Mutating a minibinder against an Alteromonadaceae ACT domain protein

The target is an amino acid-binding ACT domain-containing protein from Alteromonadaceae.

Target sequence: MTHTINLIAQSRPETMERVLRVVRHRGFALNAVEMKNCDQSNTVNIQLTVSGERPISNLEHQLKKLYDVTELELNSALSQSAVAMNA

Starting binder: SNYIKEPVNAGVSLSIIFKDNVLTIRVGDKTETFDEKTFKSLAETGEAVYEPEDNLYYARVRVGNVEFDIVVRIEDGKMELLMLKPLYVFLNQ

Computed backbone of the complex, before any changes:
């Protein structure tokens, strides 16, 4: 029911707006978000805590399609070694 | 010095945390916290626009040298963060 998504995106003014819009459009409630920029790579790390009864894969797939998003990791339930590349 | 608006995090340390109905924005060593009381106060002073049909607050706030657009819905003590967009970075002023 509650999911944590960690994503890395390009640091653009509209990045957070687009992420939040996708969460809402896919029918998930946003329980928390944390965002911190990385000056050296011009990227932002965003951690979303969302809740909902719909399959999380719908949200995950739509977030991955955002052209600003370069990496995405779903909390341990779906990933194994793929999360090791979150750097 | 000159004052330049930049729409990107050009060398500015930016941290945003939203949880437990509280939004915290940090820019460099400046931190501002926005809860229900904050948004209501901003609306009372005209610094935010309150839309009563959907209980929305539209605010443009400045934290450090960055200006943000924020939209929240607040109902029964629950805050929903709908939009947060850094607009400008005020450099070298």
């Amino acid at each position: 029911m509650t999911h944590t998504i960690n994503l890395i995106a390009q640091s653009r003014p509209e990045t957070m707006e687009r992420v939040l819009r996708v969460v809402r459009h896919r029918g998930f409630a946003l329980n928390a978000v944390e965002m911190k920029n990385c000056d050296q790579s011009n990227t932002v790390n965003i951690q979303l805590t969302v809740s909902g009864e719909r399959p999380i894969s719908n949200l995950e797939h739509q977030l991955k399609k955002l052209y600003d998003v370069t990496e995405l990791e779903l909390n341990s339930a779906l990933s194994q070694s793929a999360v090791a590349m979150n750097a | 010095s000159n004052y330049i608006k930049e729409p990107v995090n050009a060398g500015v340390s930016l941290s945003i945390i939203f949880k437990d109905n509280v939004l915290t924005i940090r820019v460099g060593d400046k931190t501002e916290t926005f809860d229900e009381k904050t948004f209501k106060s901003l609306a009372e002073t005209g610094e935010a626009v309150y839309e009563p049909e959907d209980n929305l607050y539209y605010a443009r706030v400045r934290v450090g040298n960055v200006e943000f657009d924020i939209v929240v819905r607040i109902e029964d003590g629950k805050m929903e963060l709908l939009m947060l967009k850094p607009l400008y970075v005020f450099l070298n002023q």

All structures and binding effects here are computed predictions, not lab measurements.

The first design is F18G. Phe18, in the binder's second strand, packs against target Leu30 and Val33 and pairs its backbone with Val33. If F18G goes ahead, the starting design is predicted to remain by far the better binder. No reliable pose emerges, probably because glycine removes the packing and loosens the strand. The starting design stays as the current lead.

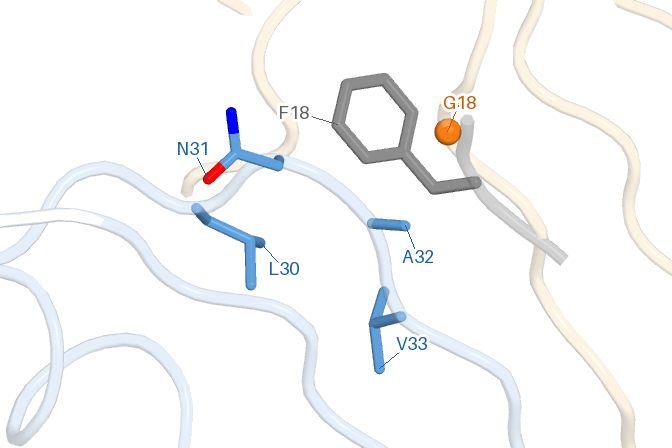
F18G overlaid on the earlier pose near target Leu30 and Val33, with the old side chain gray, the new one orange and target residues blue. The close-ups each come from a single predicted structure, whose polar contacts are dashed; only those that persist from model to model count as bonds in the text.

Next come P7A, I17V, F18Y and L81F. Binder Pro7, Ile17 and Phe18 touch target Pro13, Glu34 and Leu30/Val33 respectively, while Leu81, in the eighth strand, touches target Leu20. For predicted binding, this set is very detrimental. Binder Ala7 loses its contact, Tyr18 shifts toward target Asn31, and Phe81 trades target Leu20 for Leu30 and Arg24. The larger side chains may fit poorly.

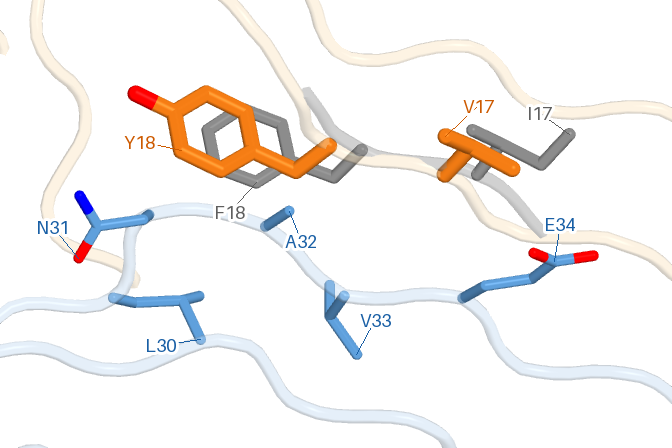
F18Y and I17V beside target Leu30 through Glu34.

Another design combines N9D, K19D, L81Q and L84M. Binder Asn9 grazes target Ser11, while Lys19, Leu81 and Leu84 rest on target Ala32, Leu20 and Met16. Modelled binding suffers badly, and no convincing pose remains. Plausibly, Gln81 is too polar for its site and Asp19 repels target Glu34.

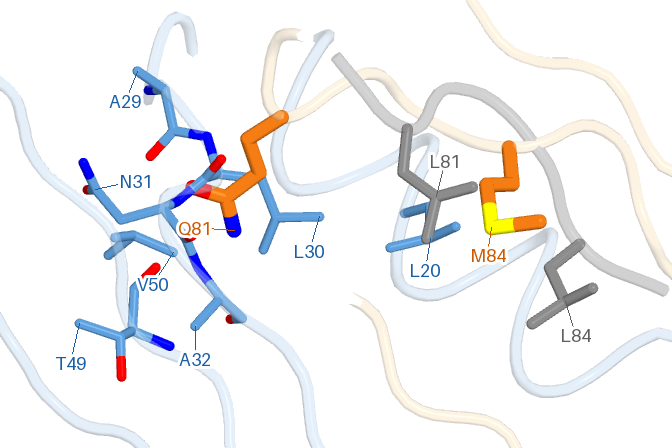
L84M and L81Q overlaid on the earlier pose near target Leu20 and Leu30.

L84I alone changes the eighth-strand leucine lying on target Met16, a helix residue. With it, the current lead is predicted to be outperformed. Ile84 keeps that contact and binder Leu82 gains packing on target Arg24, although binder Lys85 loses its salt bridge to target Glu17. Isoleucine's beta-branching may steady the strand. This becomes the current lead.

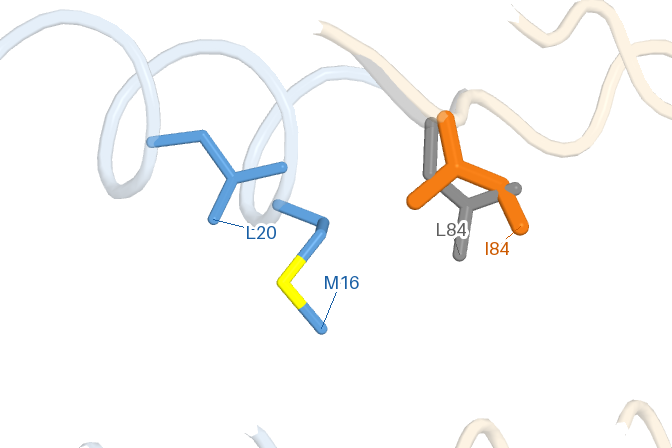
L84I beside target Met16 and Leu20.

I16H replaces a second-strand isoleucine that meets target Met35 through both packing and backbone hydrogen bonding. The mutation is predicted to be strongly detrimental. The model finds no dependable pose, likely because a polar ring suits this greasy spot poorly.

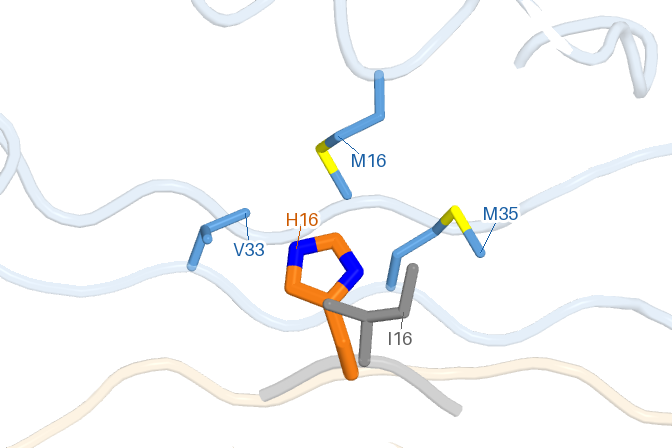
I16H overlaid on the earlier pose near target Met16, Val33 and Met35.

Now take E6R, F18K, L82E and K85R. Binder Glu6 and Lys85 touch target Pro13, Phe18 pairs with target Val33, and Leu82 packs and hydrogen-bonds with target Arg24. Computed binding drops sharply. The binder docks differently, with its Lys18 paired to target Asn31 and its Glu82 hardly reaching Arg24. Swapping two hydrophobic residues for charged ones may unseat it.

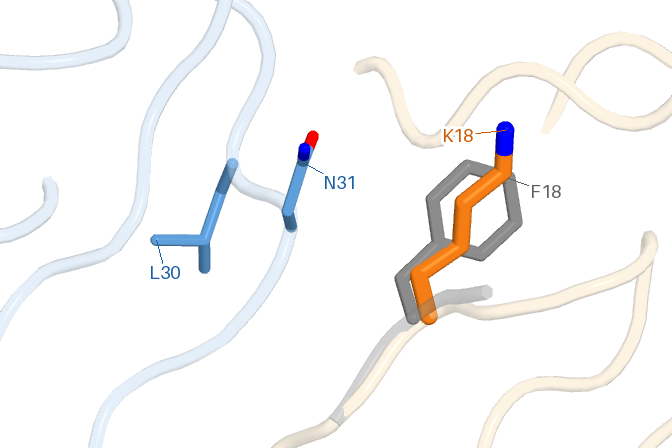
F18K near target Leu30 and Asn31, with the old binder overlaid on the new pose.

K5N, L14V, I17L and K85F go in together. Binder Lys5 brushes target Pro13 and Lys85 packs on it, Ile17 lies on target Glu34, and Leu14 packs on target Met35 and pairs with Asn37. The current lead is expected to bind far better than this design. In a different pose, binder Val14 pairs with target Met35, and Phe85 lies on target Glu17, Leu20 and Arg21. The strand pairing seems to have slipped.

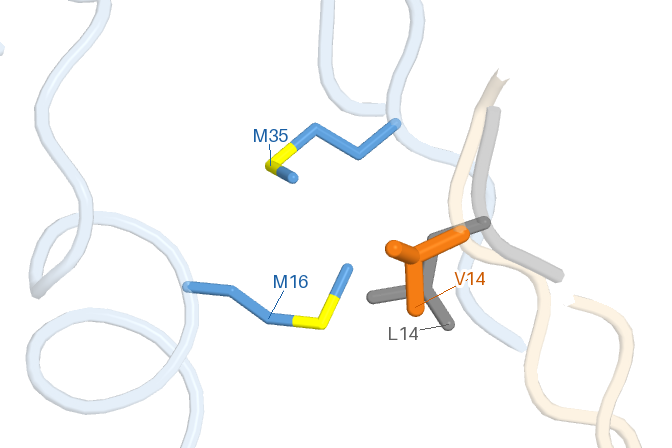
L14V near target Met16 and Met35, with the old binder overlaid on the new pose.

L82E by itself alters the leucine that packs on target Arg24 and hydrogen-bonds to it through the backbone. For predicted binding, it is detrimental. Glu82 keeps the hydrogen bond and forms a salt bridge, but an exposed charge pair apparently does not make up for leucine.

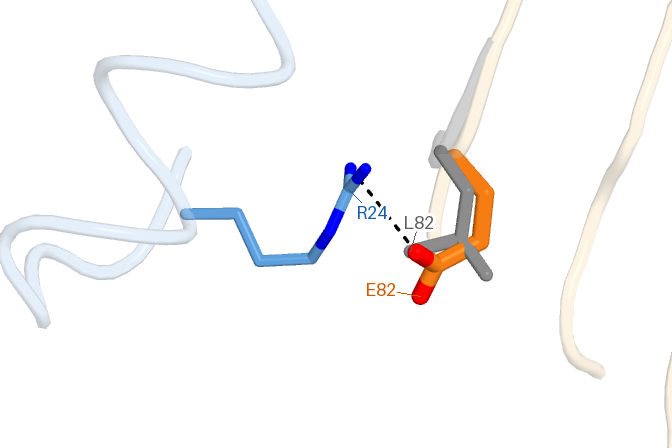
L82E beside target Arg24.

The next design has L14S, K30R, K78R and I84L. Binder Leu14 contacts target Met35 and Asn37, Ile84 contacts target Met16, and neither lysine has a lasting partner. Modelled binding suffers. Ser14 keeps only its backbone pairing with target Asn37, and Leu84 still touches Met16. Undoing the helpful L84I is a likely contributor.

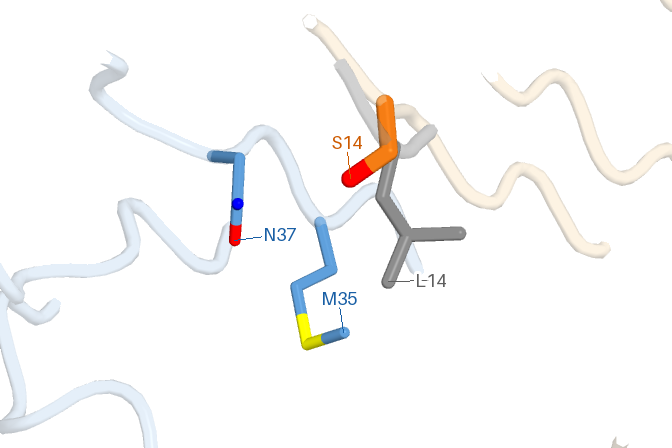
L14S beside target Met35 and Asn37.

I16T and E80K change the binder isoleucine on target Met35 and a glutamate that skims target Arg24. If they go ahead, the current lead should remain much the stronger binder in the model. No clear pose forms. Threonine offers less hydrophobic surface, and binder Lys80 may repel the arginine.

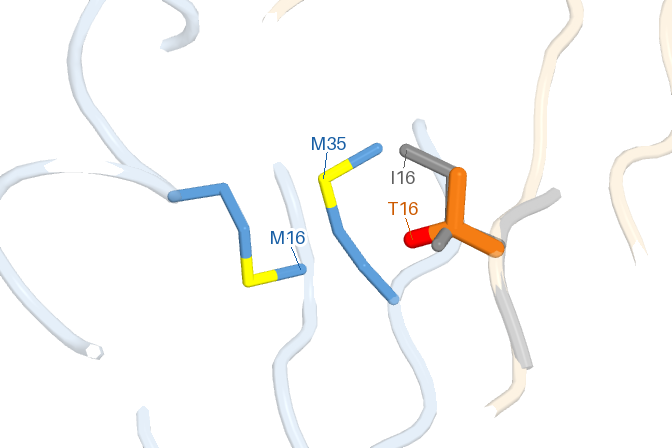
I16T overlaid on the earlier pose near target Met16 and Met35.

Then come E6F, L81F, K85I and P86L. Binder Glu6, Lys85 and Pro86 all pack around target Pro13, and Leu81 sits on target Leu20. The predicted effect is severely detrimental, with no trustworthy pose. Extra hydrophobic bulk may crowd these sites, though no single mutation can be blamed.

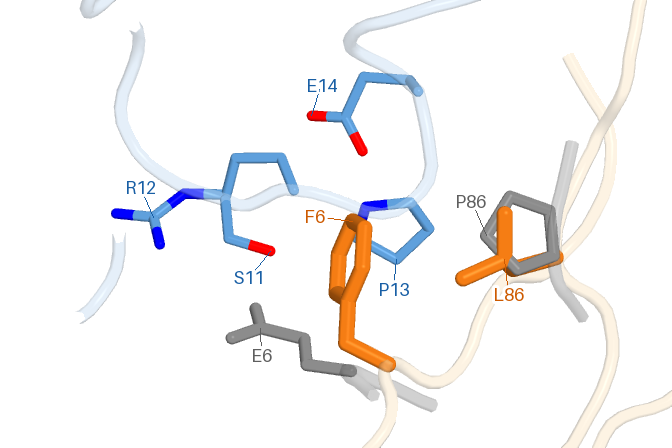
E6F and P86L overlaid on the earlier pose near target Ser11 through Glu14.

Consider S15T, F18A, L82M and P86G. Binder Ser15 lightly touches target Met35 and Lys36, while Phe18, Leu82 and Pro86 contact target Val33, Arg24 and Pro13. Computed binding suffers greatly. The pairing slides by two residues: binder Leu14, Ile16 and Ala18 now face target Met35, Val33 and Asn31. As with Lys18, this suggests phenylalanine helps set the register.

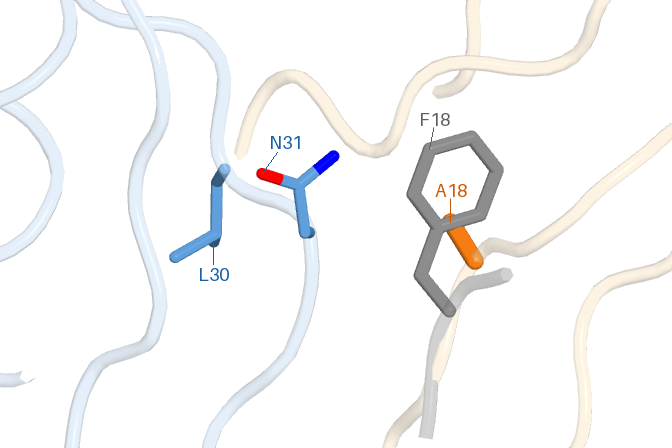
F18A near target Leu30 and Asn31, with the old binder overlaid on the new pose.

K5L and I84V affect the binder lysine grazing target Pro13 and the isoleucine on target Met16. The current lead is predicted to stay ahead. Both contacts persist, so they do not explain the loss. Valine is also beta-branched but may be too short.

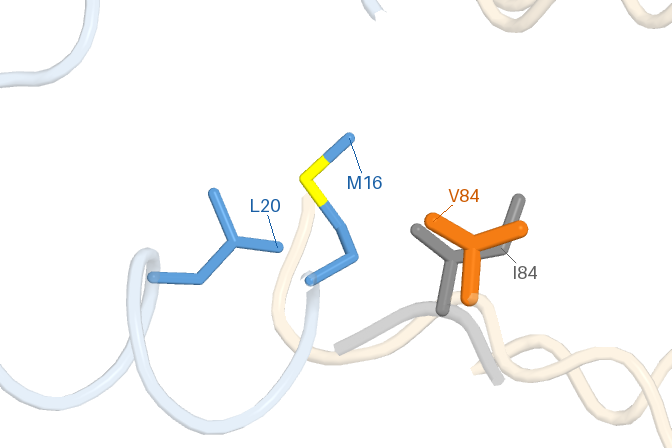
I84V beside target Met16 and Leu20.

L14D and K19R sit at either end of the binder's pairing strand, where Leu14 contacts target Met35 and Asn37, and Lys19 packs on target Ala32. For predicted binding, the pair is beneficial. Arg19 adds a salt bridge to target Glu34, and binder Ile16 gains target Met16. Asp14 keeps its backbone pairing but loses the Met35 packing and sits near the like charge of target Asp39. The salt bridge may outweigh those costs, but neither mutation is tested alone. This is now the current lead.

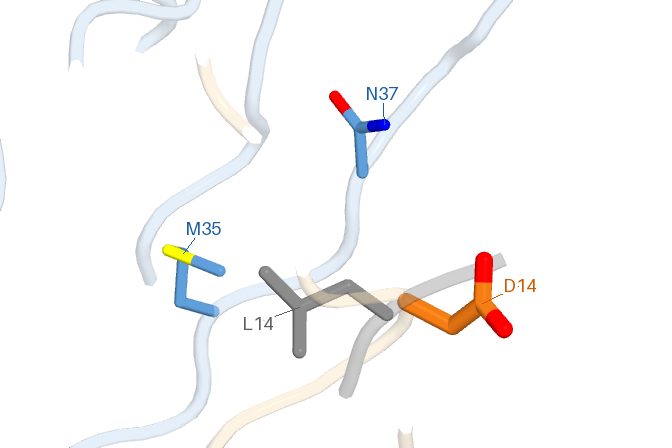
L14D beside target Met35 and Asn37.

A10G, S13V, V71I and F90Y follow. In a binder loop, Ala10 brushes target Ser11 through Pro13, and Ser13 brushes target Met35 and Asn37. Binder Val71 and Phe90 make no steady contact. Modelled binding improves. Val13 now packs on target Met35, perhaps replacing what binder Leu14 supplied, while the other three make little or no contact. All four carry forward into the current lead.

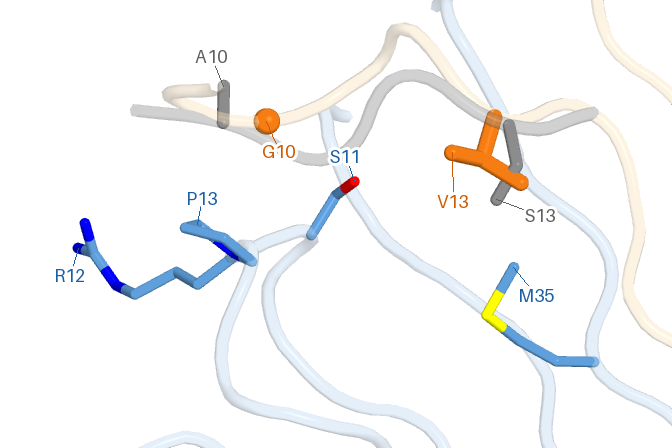
A10G and S13V beside target Ser11, Arg12, Pro13 and Met35.

Another design brings G10S, G11P, I16L and R19Q. Binder Gly10 grazes target Ser11 and Pro13, Gly11 hydrogen-bonds to target Ser11, Ile16 packs on target Met16 and Met35, and Arg19 bridges to target Glu34. The current lead is predicted to remain the better binder. The loop hydrogen bond and the salt bridge vanish, and binder Leu16 and Ile84 both lose target Met16. Any of these losses could contribute.

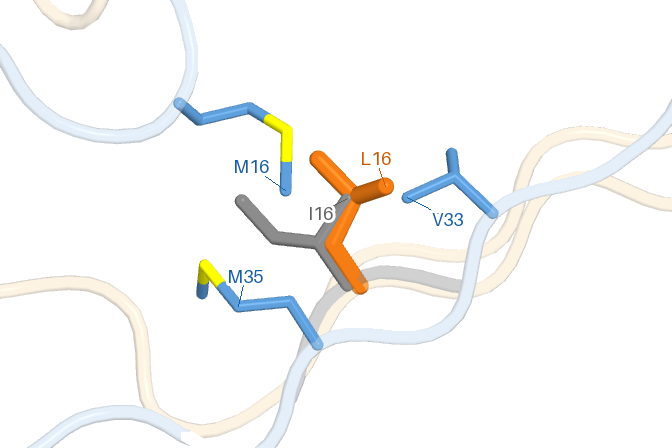
I16L beside target Met16, Val33 and Met35.

The best design overall carries A10G, S13V, L14D, K19R, V71I, L84I and F90Y. It has a confidently modelled interface and is predicted to bind far better than the start.

Final binder: SNYIKEPVNGGVVDSIIFRDNVLTIRVGDKTETFDEKTFKSLAETGEAVYEPEDNLYYARVRVGNVEFDIIVRIEDGKMELLMIKPLYVYLNQ

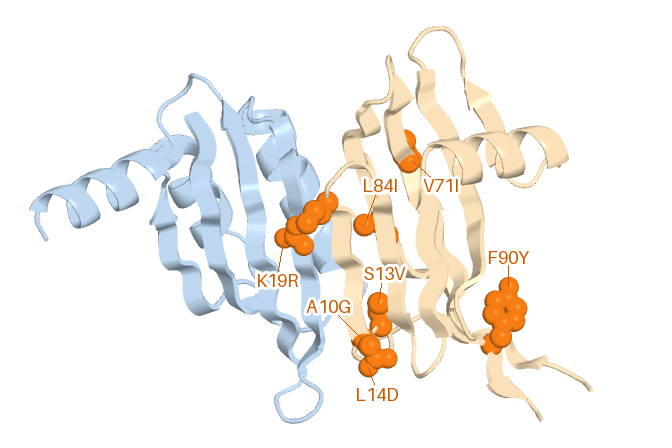
The final complex, with the target pale blue, the binder pale orange and the mutated side chains as orange spheres.

The predictions favor a binder strand whose positions 14, 16 and 18 pair with target Asn37, Met35 and Val33. It does best with isoleucine at 16 and phenylalanine at 18, while 14 tolerates aspartate. Valine at binder 13 on target Met35 and arginine at 19 on target Glu34 also look useful, though both arrive with other mutations.

Against the target helix, the predictions favor binder Leu81 on Leu20, Leu82 by Arg24 and Ile84 on Met16, with binder Lys85 and Pro86 against target Pro13. They argue against polar residues at binder 16, replacing Phe18, trading Leu82 for a salt bridge, and changes that shift the strand register.